Interviewer: The target is a bacterial transcriptional activator domain-containing protein from Acidobacteriota: MVAAILRQVVGRESESQADNALVSAFRSQIVRALGEGRWRFADHFCDKLLAEEPRNLEAWLLKGHLAWRHFHDTQAALNCFQRVVILGGFESSNEYVARARNSLAQLLEQLS

The starting nanobody, numbered sequentially along its chain, is: EVQLVESGGGLVQAGGSLRLSCVASGIGYSLDAMAWYRQPPGNERDWVATIYGDDTAYADSVKGRFTVSRDNAKNTLYLQMNSLEPEDTATYYCWDIFENIWGQGTLVTVSS

Here is the predicted structure of the unmutated complex.
Amino acid sequence: MVAAILRQVVGRESESQADNALVSAFRSQIVRALGEGRWRFADHFCDKLLAEEPRNLEAWLLKGHLAWRHFHDTQAALNCFQRVVILGGFESSNEYVARARNSLAQLLEQLS
Amino acid sequence: EVQLVESGGGLVQAGGSLRLSCVASGIGYSLDAMAWYRQPPGNERDWVATIYGDDTAYADSVKGRFTVSRDNAKNTLYLQMNSLEPEDTATYYCWDIFENIWGQGTLVTVSS
């Protein structure tokens, strides 16, 4: 909400509308890819979404879960979850940050 | 540990409707990325629908007839199935994409 308001307020309505349309299209591709089990496609479109919105916590969280659960790439998963916490803030009540902290804890427990 | 329990299956005549529920128990996180799959008797498991955030996607065979939705306050995923056909006969499973956890399934039988 705040990020969307800031984009509107800063007078970037034309650029912001184009960014929203691209992000919406990438989100649609992600949802379909997840349903079809096309994990590499989902990850690819997360990268495209993040090129438009580098601070998108939801997309970073999803990349972390793809890496962990489907690519079995522990380091990539840790990096993505850590990125969520760093971008969102440690004390944040943001649901994506809270989920990333829990995923980090679970992943680290599995490694011990 | 998170567990998923489907319910709402049963015997229904062609043209009828059913609503399936998938209740998540365990840690009370949002059901952000969830899917429904189905396994017809003697066949492989097929994707039905996915919900990711506010976005949804459907297999072509169910589009317009099935609706996936979520009530995070109840930790419940729903699948509303309308205009049921005999080809919809299957065991229906919910799947938590982030946790990679499946429910036990609920049987739907559509008679002509």

How does it sit?

Designer: Against the target's helices, with CDR2 covering Val31, Leu34 and Leu62, and CDR3 reaching Trp39, His65 and Arg69. The binder's framework Trp47 and Asp60 meet target Arg32. All structures and outcomes here are computed, not measured.

Interviewer: Binder Tyr52 in CDR2 touches target Leu34, Glu58 and Leu62, and Ile97 in CDR3 touches Leu34. Does Y52R+I97W attach better?

Designer: No, it is predicted to attach far less well. No reliable pose emerges, but a charge and a bulky ring may suit this largely hydrophobic patch poorly.

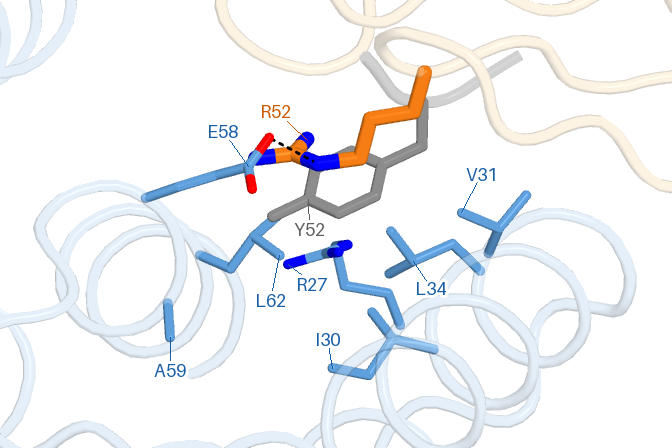
Y52R near target Leu34, Glu58 and Leu62, with the old side chain gray, the new orange and target residues blue. In every panel, a dashed line is a polar contact in that particular model; the text goes by what most predictions agree on, which may be fewer bonds.

Interviewer: Binder Asp55 in CDR2 forms a salt bridge with target Arg27 and touches Val31. How does Y52F+D55T rank?

Designer: Above the start in predicted binding, so it becomes the incumbent. Phe52 leaves target Leu34 but adds Arg27, Ile30 and Val31, while Thr55 hydrogen-bonds to Arg27. Less polar side chains may fit better here, though neither mutation is isolated.

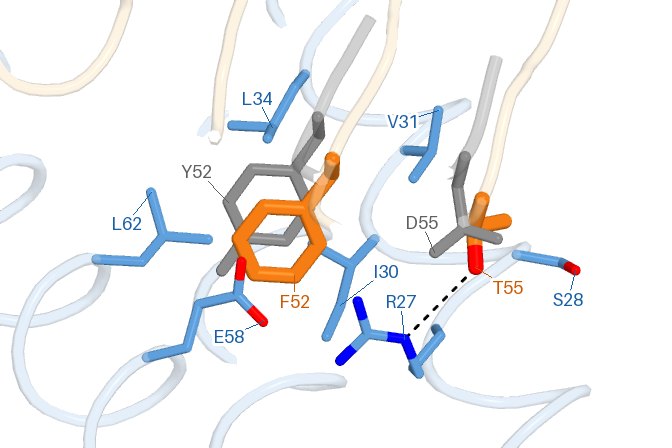
Y52F+D55T beside target Arg27, Ile30, Val31 and Leu62.

Interviewer: Binder Asp32 in CDR1 now hydrogen-bonds to target Tyr96, near the like-charged Glu58. Asp54 in CDR2 grazes Arg27. Is D32E+D54G harmful or helpful?

Designer: Neither, by prediction. Binder Glu32 keeps both the bond and the repulsion, and Gly54 stays peripheral.

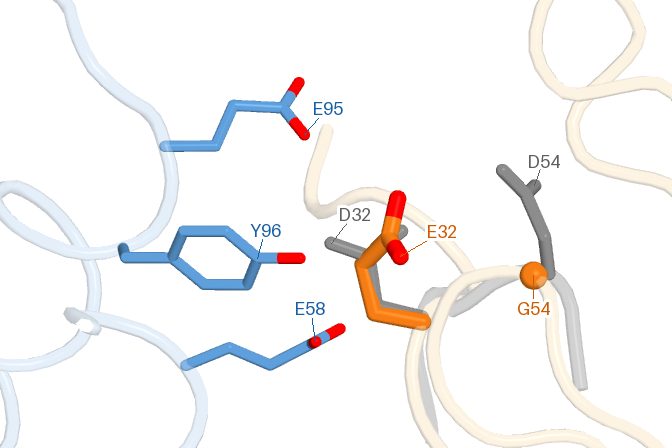
D32E+D54G with target Glu58, Glu95 and Tyr96.

Interviewer: Binder Thr56 in CDR2 brushes target Val31, while Phe98 in CDR3 rests on Leu61, Leu62, His65 and Arg99. How would you classify T56L+F98L?

Designer: Predicted binding is essentially unchanged. Leu98 loses target Leu61 and a backbone bond to His65, but binder Glu99 regains a salt bridge to Arg69, perhaps compensating.

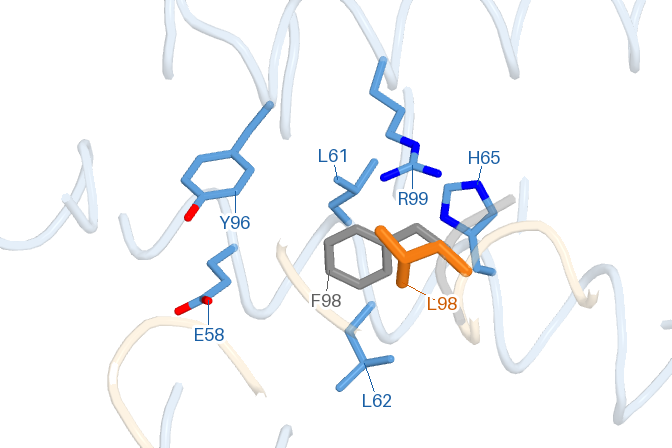
F98L among target Leu61, Leu62, His65 and Arg99.

Interviewer: Binder Tyr58 in CDR2 skims target Arg32, and Asn100 in CDR3 lies against Arg69. Would Y58Q+N100S destabilise the complex?

Designer: No, the modelled complex is stabilised, and both mutations are carried forward. Gln58 makes a backbone hydrogen bond to target Arg32, while Ser100 nearly leaves Arg69. That bond may help, but either mutation could be responsible.

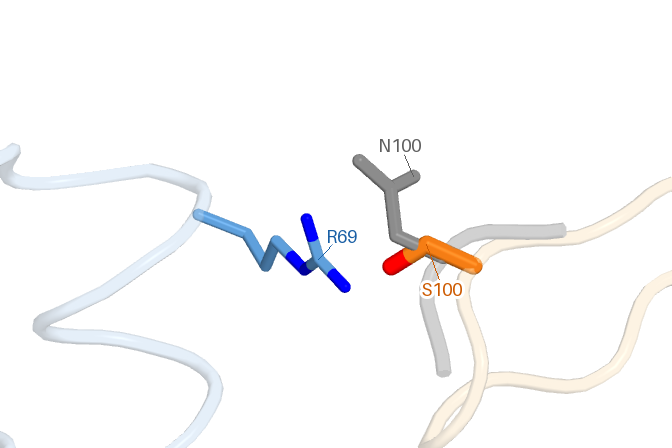
N100S beside target Arg69.

Interviewer: Binder Thr55 holds target Arg27 and Val31, and Phe98 sits against Leu62 and His65. Is attachment better after T55Y+F98M?

Designer: No, it is predicted to be weaker. Met98 preserves the ring's contacts, but Tyr55 hydrogen-bonds to target Ser24 instead of Arg27, and binder Phe52 loses Arg27 too. That loosened hold is the likelier cost.

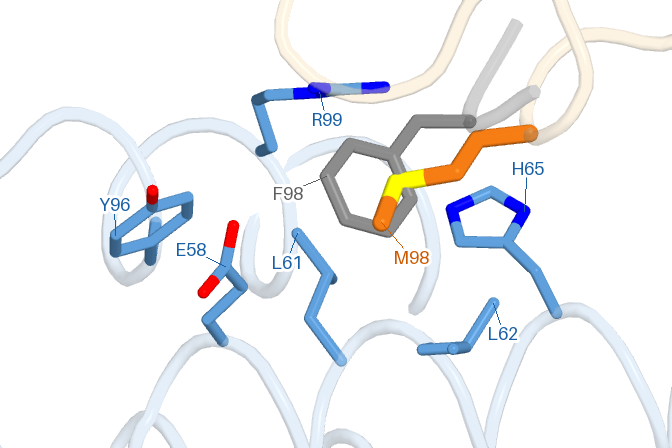
F98M among target Leu61, Leu62, His65 and Arg99.

Interviewer: Binder Tyr29 in CDR1 hardly reaches target Arg99. Where does Y29R+T55S rank, with that same threonine replaced?

Designer: Below the incumbent, as modelled. Arg29 only grazes target Glu95. Ser55 loses Val31 and the Arg27 hydrogen bond, suggesting that threonine's methyl group matters. Binder Asp60 also loses its salt bridge.

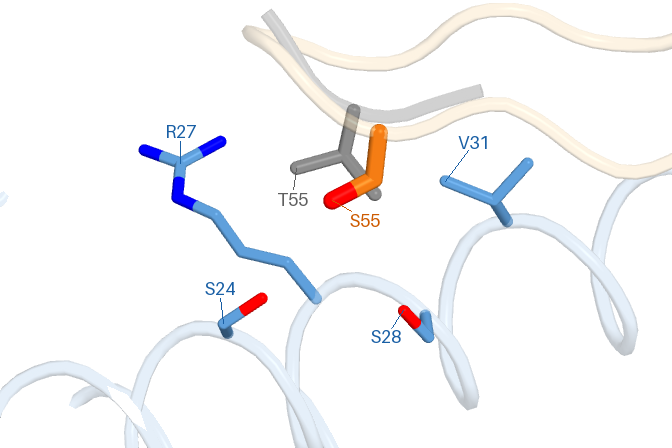
T55S near target Arg27, Ser28 and Val31.

Interviewer: Binder Asp32 bonds to target Tyr96, and Phe52 nestles among Arg27, Ile30, Val31, Glu58 and Leu62. Does D32E+F52Y help or harm?

Designer: It is predicted to do great harm. Glu32 keeps its contacts and looked neutral earlier, so suspicion falls on Tyr52. Despite a new bond to target Glu58's backbone, its hydroxyl may be costly to bury.

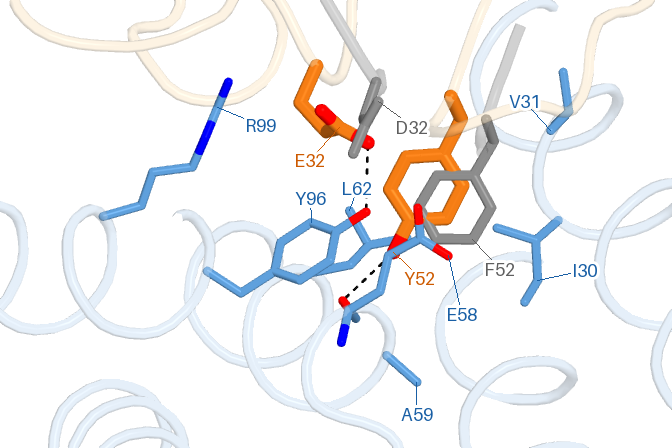
D32E+F52Y with target Ile30, Val31, Glu58, Leu62 and Tyr96.

Interviewer: Binder Tyr29 is marginal, and Asp32 lies near the acidic target residues Glu58 and Glu95. What is the effect of Y29F+D32F?

Designer: Computed binding is about unchanged. Phe32 removes the repulsion and leans on target Glu58 and Tyr96, but the Tyr96 hydrogen bond goes, as does binder Gly53's backbone bond to Glu58. Gains and losses may cancel.

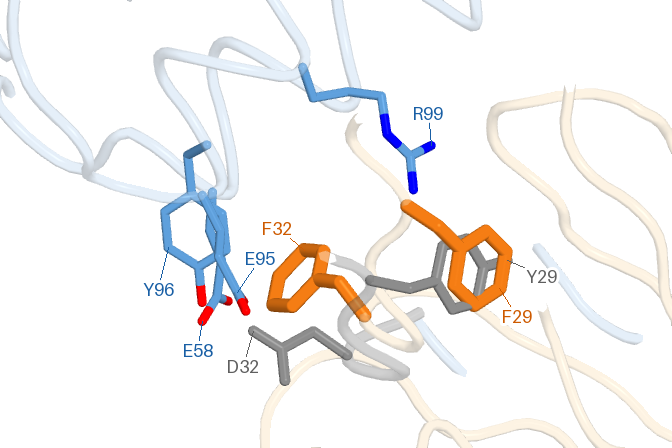
Y29F+D32F near target Glu58, Glu95, Tyr96 and Arg99.

Interviewer: Binder Ala57 in CDR2 touches target Val31. Would D32R+A57L, which also reverses the charge facing those glutamates, destabilise the complex?

Designer: Yes, according to the prediction, even though binder Arg32 forms a salt bridge with target Glu58. Leu57 reaches target Arg32, while binder Gln58 loses its bond there and Trp47 loses target Glu36. Crowding by the leucine is plausible.

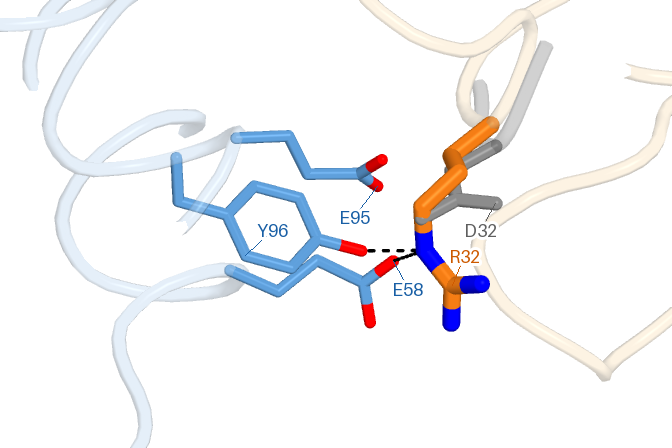
D32R beside target Glu58, Glu95 and Tyr96.

Interviewer: Binder Ile51 in CDR2 has no lasting target contact, unlike Thr55 on Arg27 and Val31. Does I51F+T55N attach better?

Designer: No, far less well in the model. Asn55 loses target Val31, and neither it nor Phe52 hydrogen-bonds to Arg27. Phe51 still makes no steady contact, though its bulk could distort the loop.

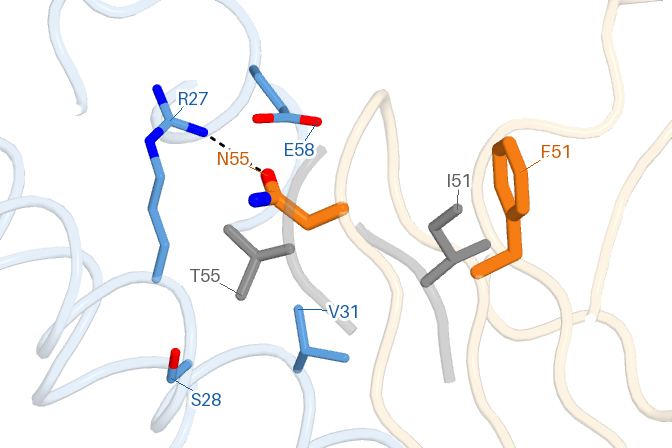
I51F+T55N near target Arg27, Ser28 and Val31.

Interviewer: Binder Thr50 in CDR2 touches target Val31, and Phe98 covers Leu61, Leu62, His65 and Arg99. How does T50Q+F98Y rank?

Designer: Far below the incumbent in predicted binding. Without a dependable pose, contacts cannot explain it or say which mutation is responsible.

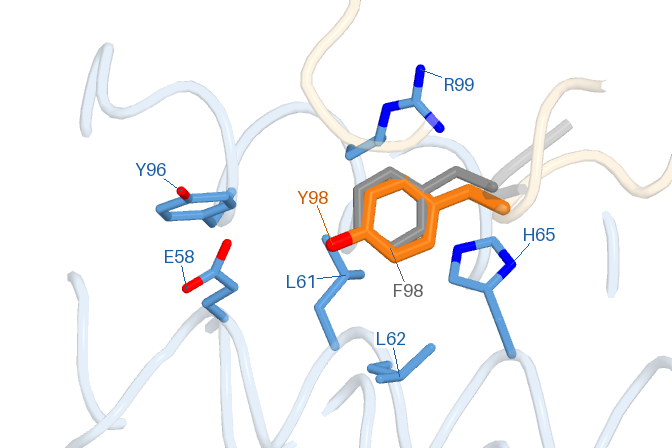
F98Y near target Leu61, Leu62, His65 and Arg99.

Interviewer: Binder Phe52 and Thr55 both contact target Arg27 and Val31. Is F52Y+T55N helpful or harmful?

Designer: Very harmful, the prediction says. Both hydrogen bonds to target Arg27 vanish, with Asn55 bonding to Ser28 instead. Framework contacts to target Gly35 and Arg32 also go, suggesting that the binder shifts.

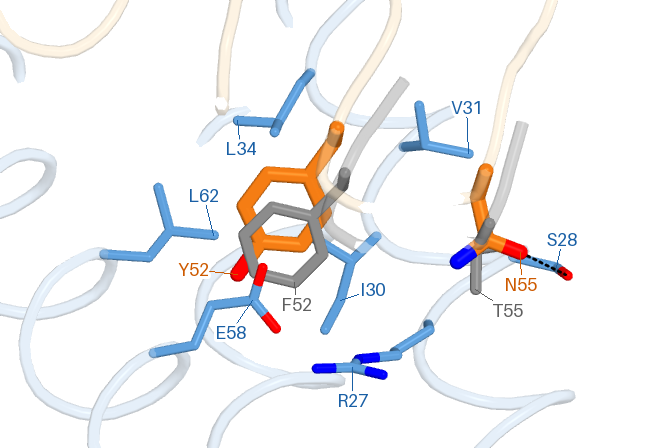
F52Y+T55N beside target Arg27, Ser28, Val31 and Leu62.

Interviewer: Binder Asp32 still faces target Glu58 and Glu95, and Phe98's backbone bonds to His65. How would you classify D32L+F98Y?

Designer: Predicted binding is greatly increased, making this the incumbent. Leu32 lies on target Glu95 and Tyr96 without repulsion. Tyr98 keeps the ring's packing, its backbone bond moving to Arg69, and binder Phe52 gains Leu34. Charge removal may help, but Phe32 brought no gain, so leucine's shape or Tyr98 may matter too. T50Q now looks the likelier cause of the earlier loss.

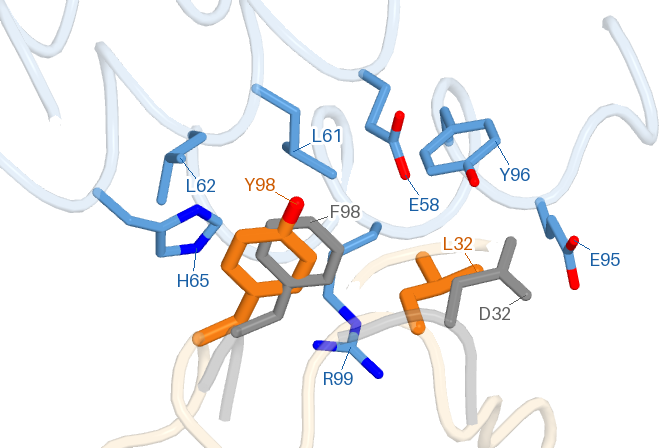
D32L+F98Y with target Leu62, His65, Glu95, Tyr96 and Arg99.

Interviewer: Binder Gln58 bonds through its backbone to target Arg32, and Glu99 in CDR3 skirts Arg69, Arg99, Asn102 and Gln106. Would Q58Y+E99V destabilise the complex?

Designer: Yes, the modelled complex is less stable. Tyr58 keeps the backbone bond, so that bond alone cannot explain glutamine's apparent advantage. Val99 removes a negative charge near the target's arginines, which may cost attraction, and binder Tyr98's bond moves from Arg69 to His65.

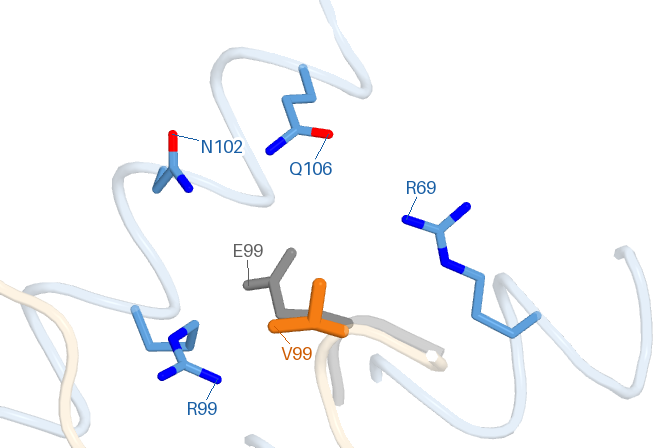
E99V near target Arg69, Arg99, Asn102 and Gln106.

Interviewer: Binder Asp54 grazes target Arg27, and Ala57 sits on Val31. Is attachment better with D54Q+A57N?

Designer: No, it is predicted to be far weaker. Both positions keep their contacts, but binder Trp47 loses target Arg32 and Glu36, and Phe52 loses Leu34. Since Asp54 was replaceable earlier, enlarging Ala57 is the likelier problem.

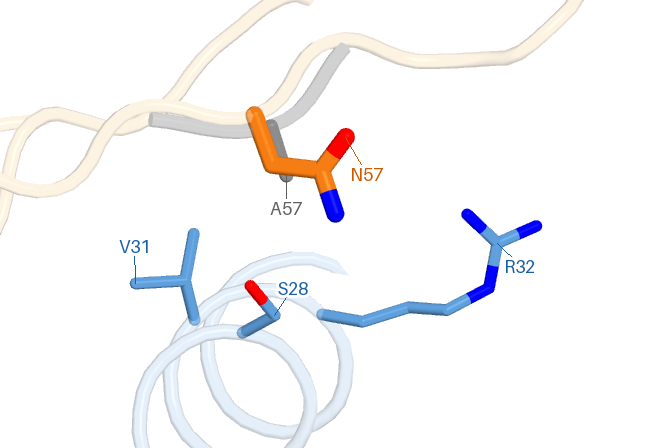
A57N near target Ser28, Val31 and Arg32.

Interviewer: Binder Phe52 spans target Ile30, Val31, Leu34, Glu58 and Leu62, while Thr56 brushes Val31. Where does F52L+T56V rank?

Designer: About level with the incumbent in prediction, so it is not adopted. Leu52 keeps only target Val31, Glu58 and the Arg27 backbone bond, and Val56 stays marginal. The contacts don't explain why so much lost packing is tolerated.

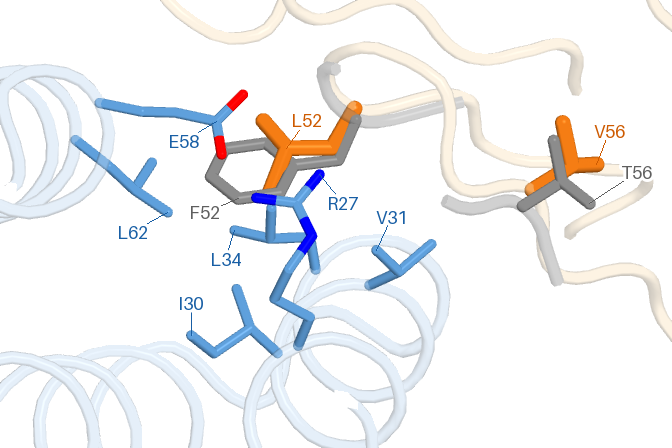
F52L+T56V with target Arg27, Val31, Leu34 and Leu62.

Interviewer: Which design is best overall?

Designer: The one carrying D32L+Y52F+D55T+Y58Q+F98Y+N100S, predicted to bind far better than the start, with a confidently modelled interface: EVQLVESGGGLVQAGGSLRLSCVASGIGYSLLAMAWYRQPPGNERDWVATIFGDTTAQADSVKGRFTVSRDNAKNTLYLQMNSLEPEDTATYYCWDIYESIWGQGTLVTVSS

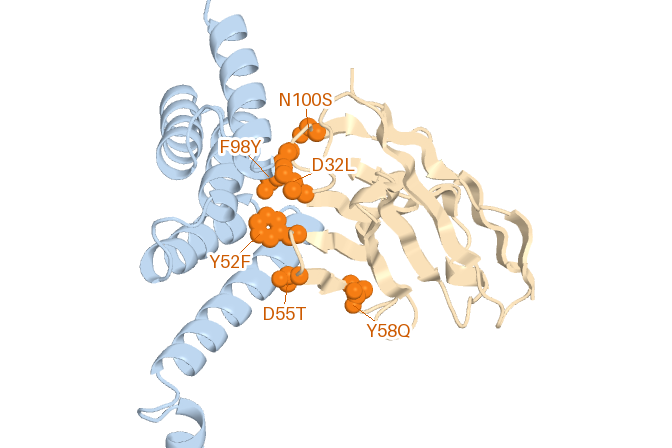
The final complex, with the target pale blue, the binder pale orange and side chains differing from the start as orange spheres.

Interviewer: What does this target want from a binder?

Designer: The predictions favor a nonpolar side chain at binder position 52, phenylalanine or leucine, over target Val31, and threonine at 55, touching Val31 while hydrogen-bonding to Arg27. They favor Leu32 against target Glu95 and Tyr96, together with Tyr98 against Leu61, Leu62, His65 and Arg99, as well as the pairing of Gln58 with Ser100. Binder Tyr37, Trp47, Asp60, Trp95 and Ile97 support the interface around target Arg32, Leu34, Gly35 and Trp39.

Because mutations come in pairs, the cautions are inferences: avoid tyrosine or arginine at binder position 52, replacing Thr55, enlarging Thr50 or Ala57, and perhaps removing Glu99's charge. An added salt bridge or hydrogen bond does not by itself ensure better predicted binding.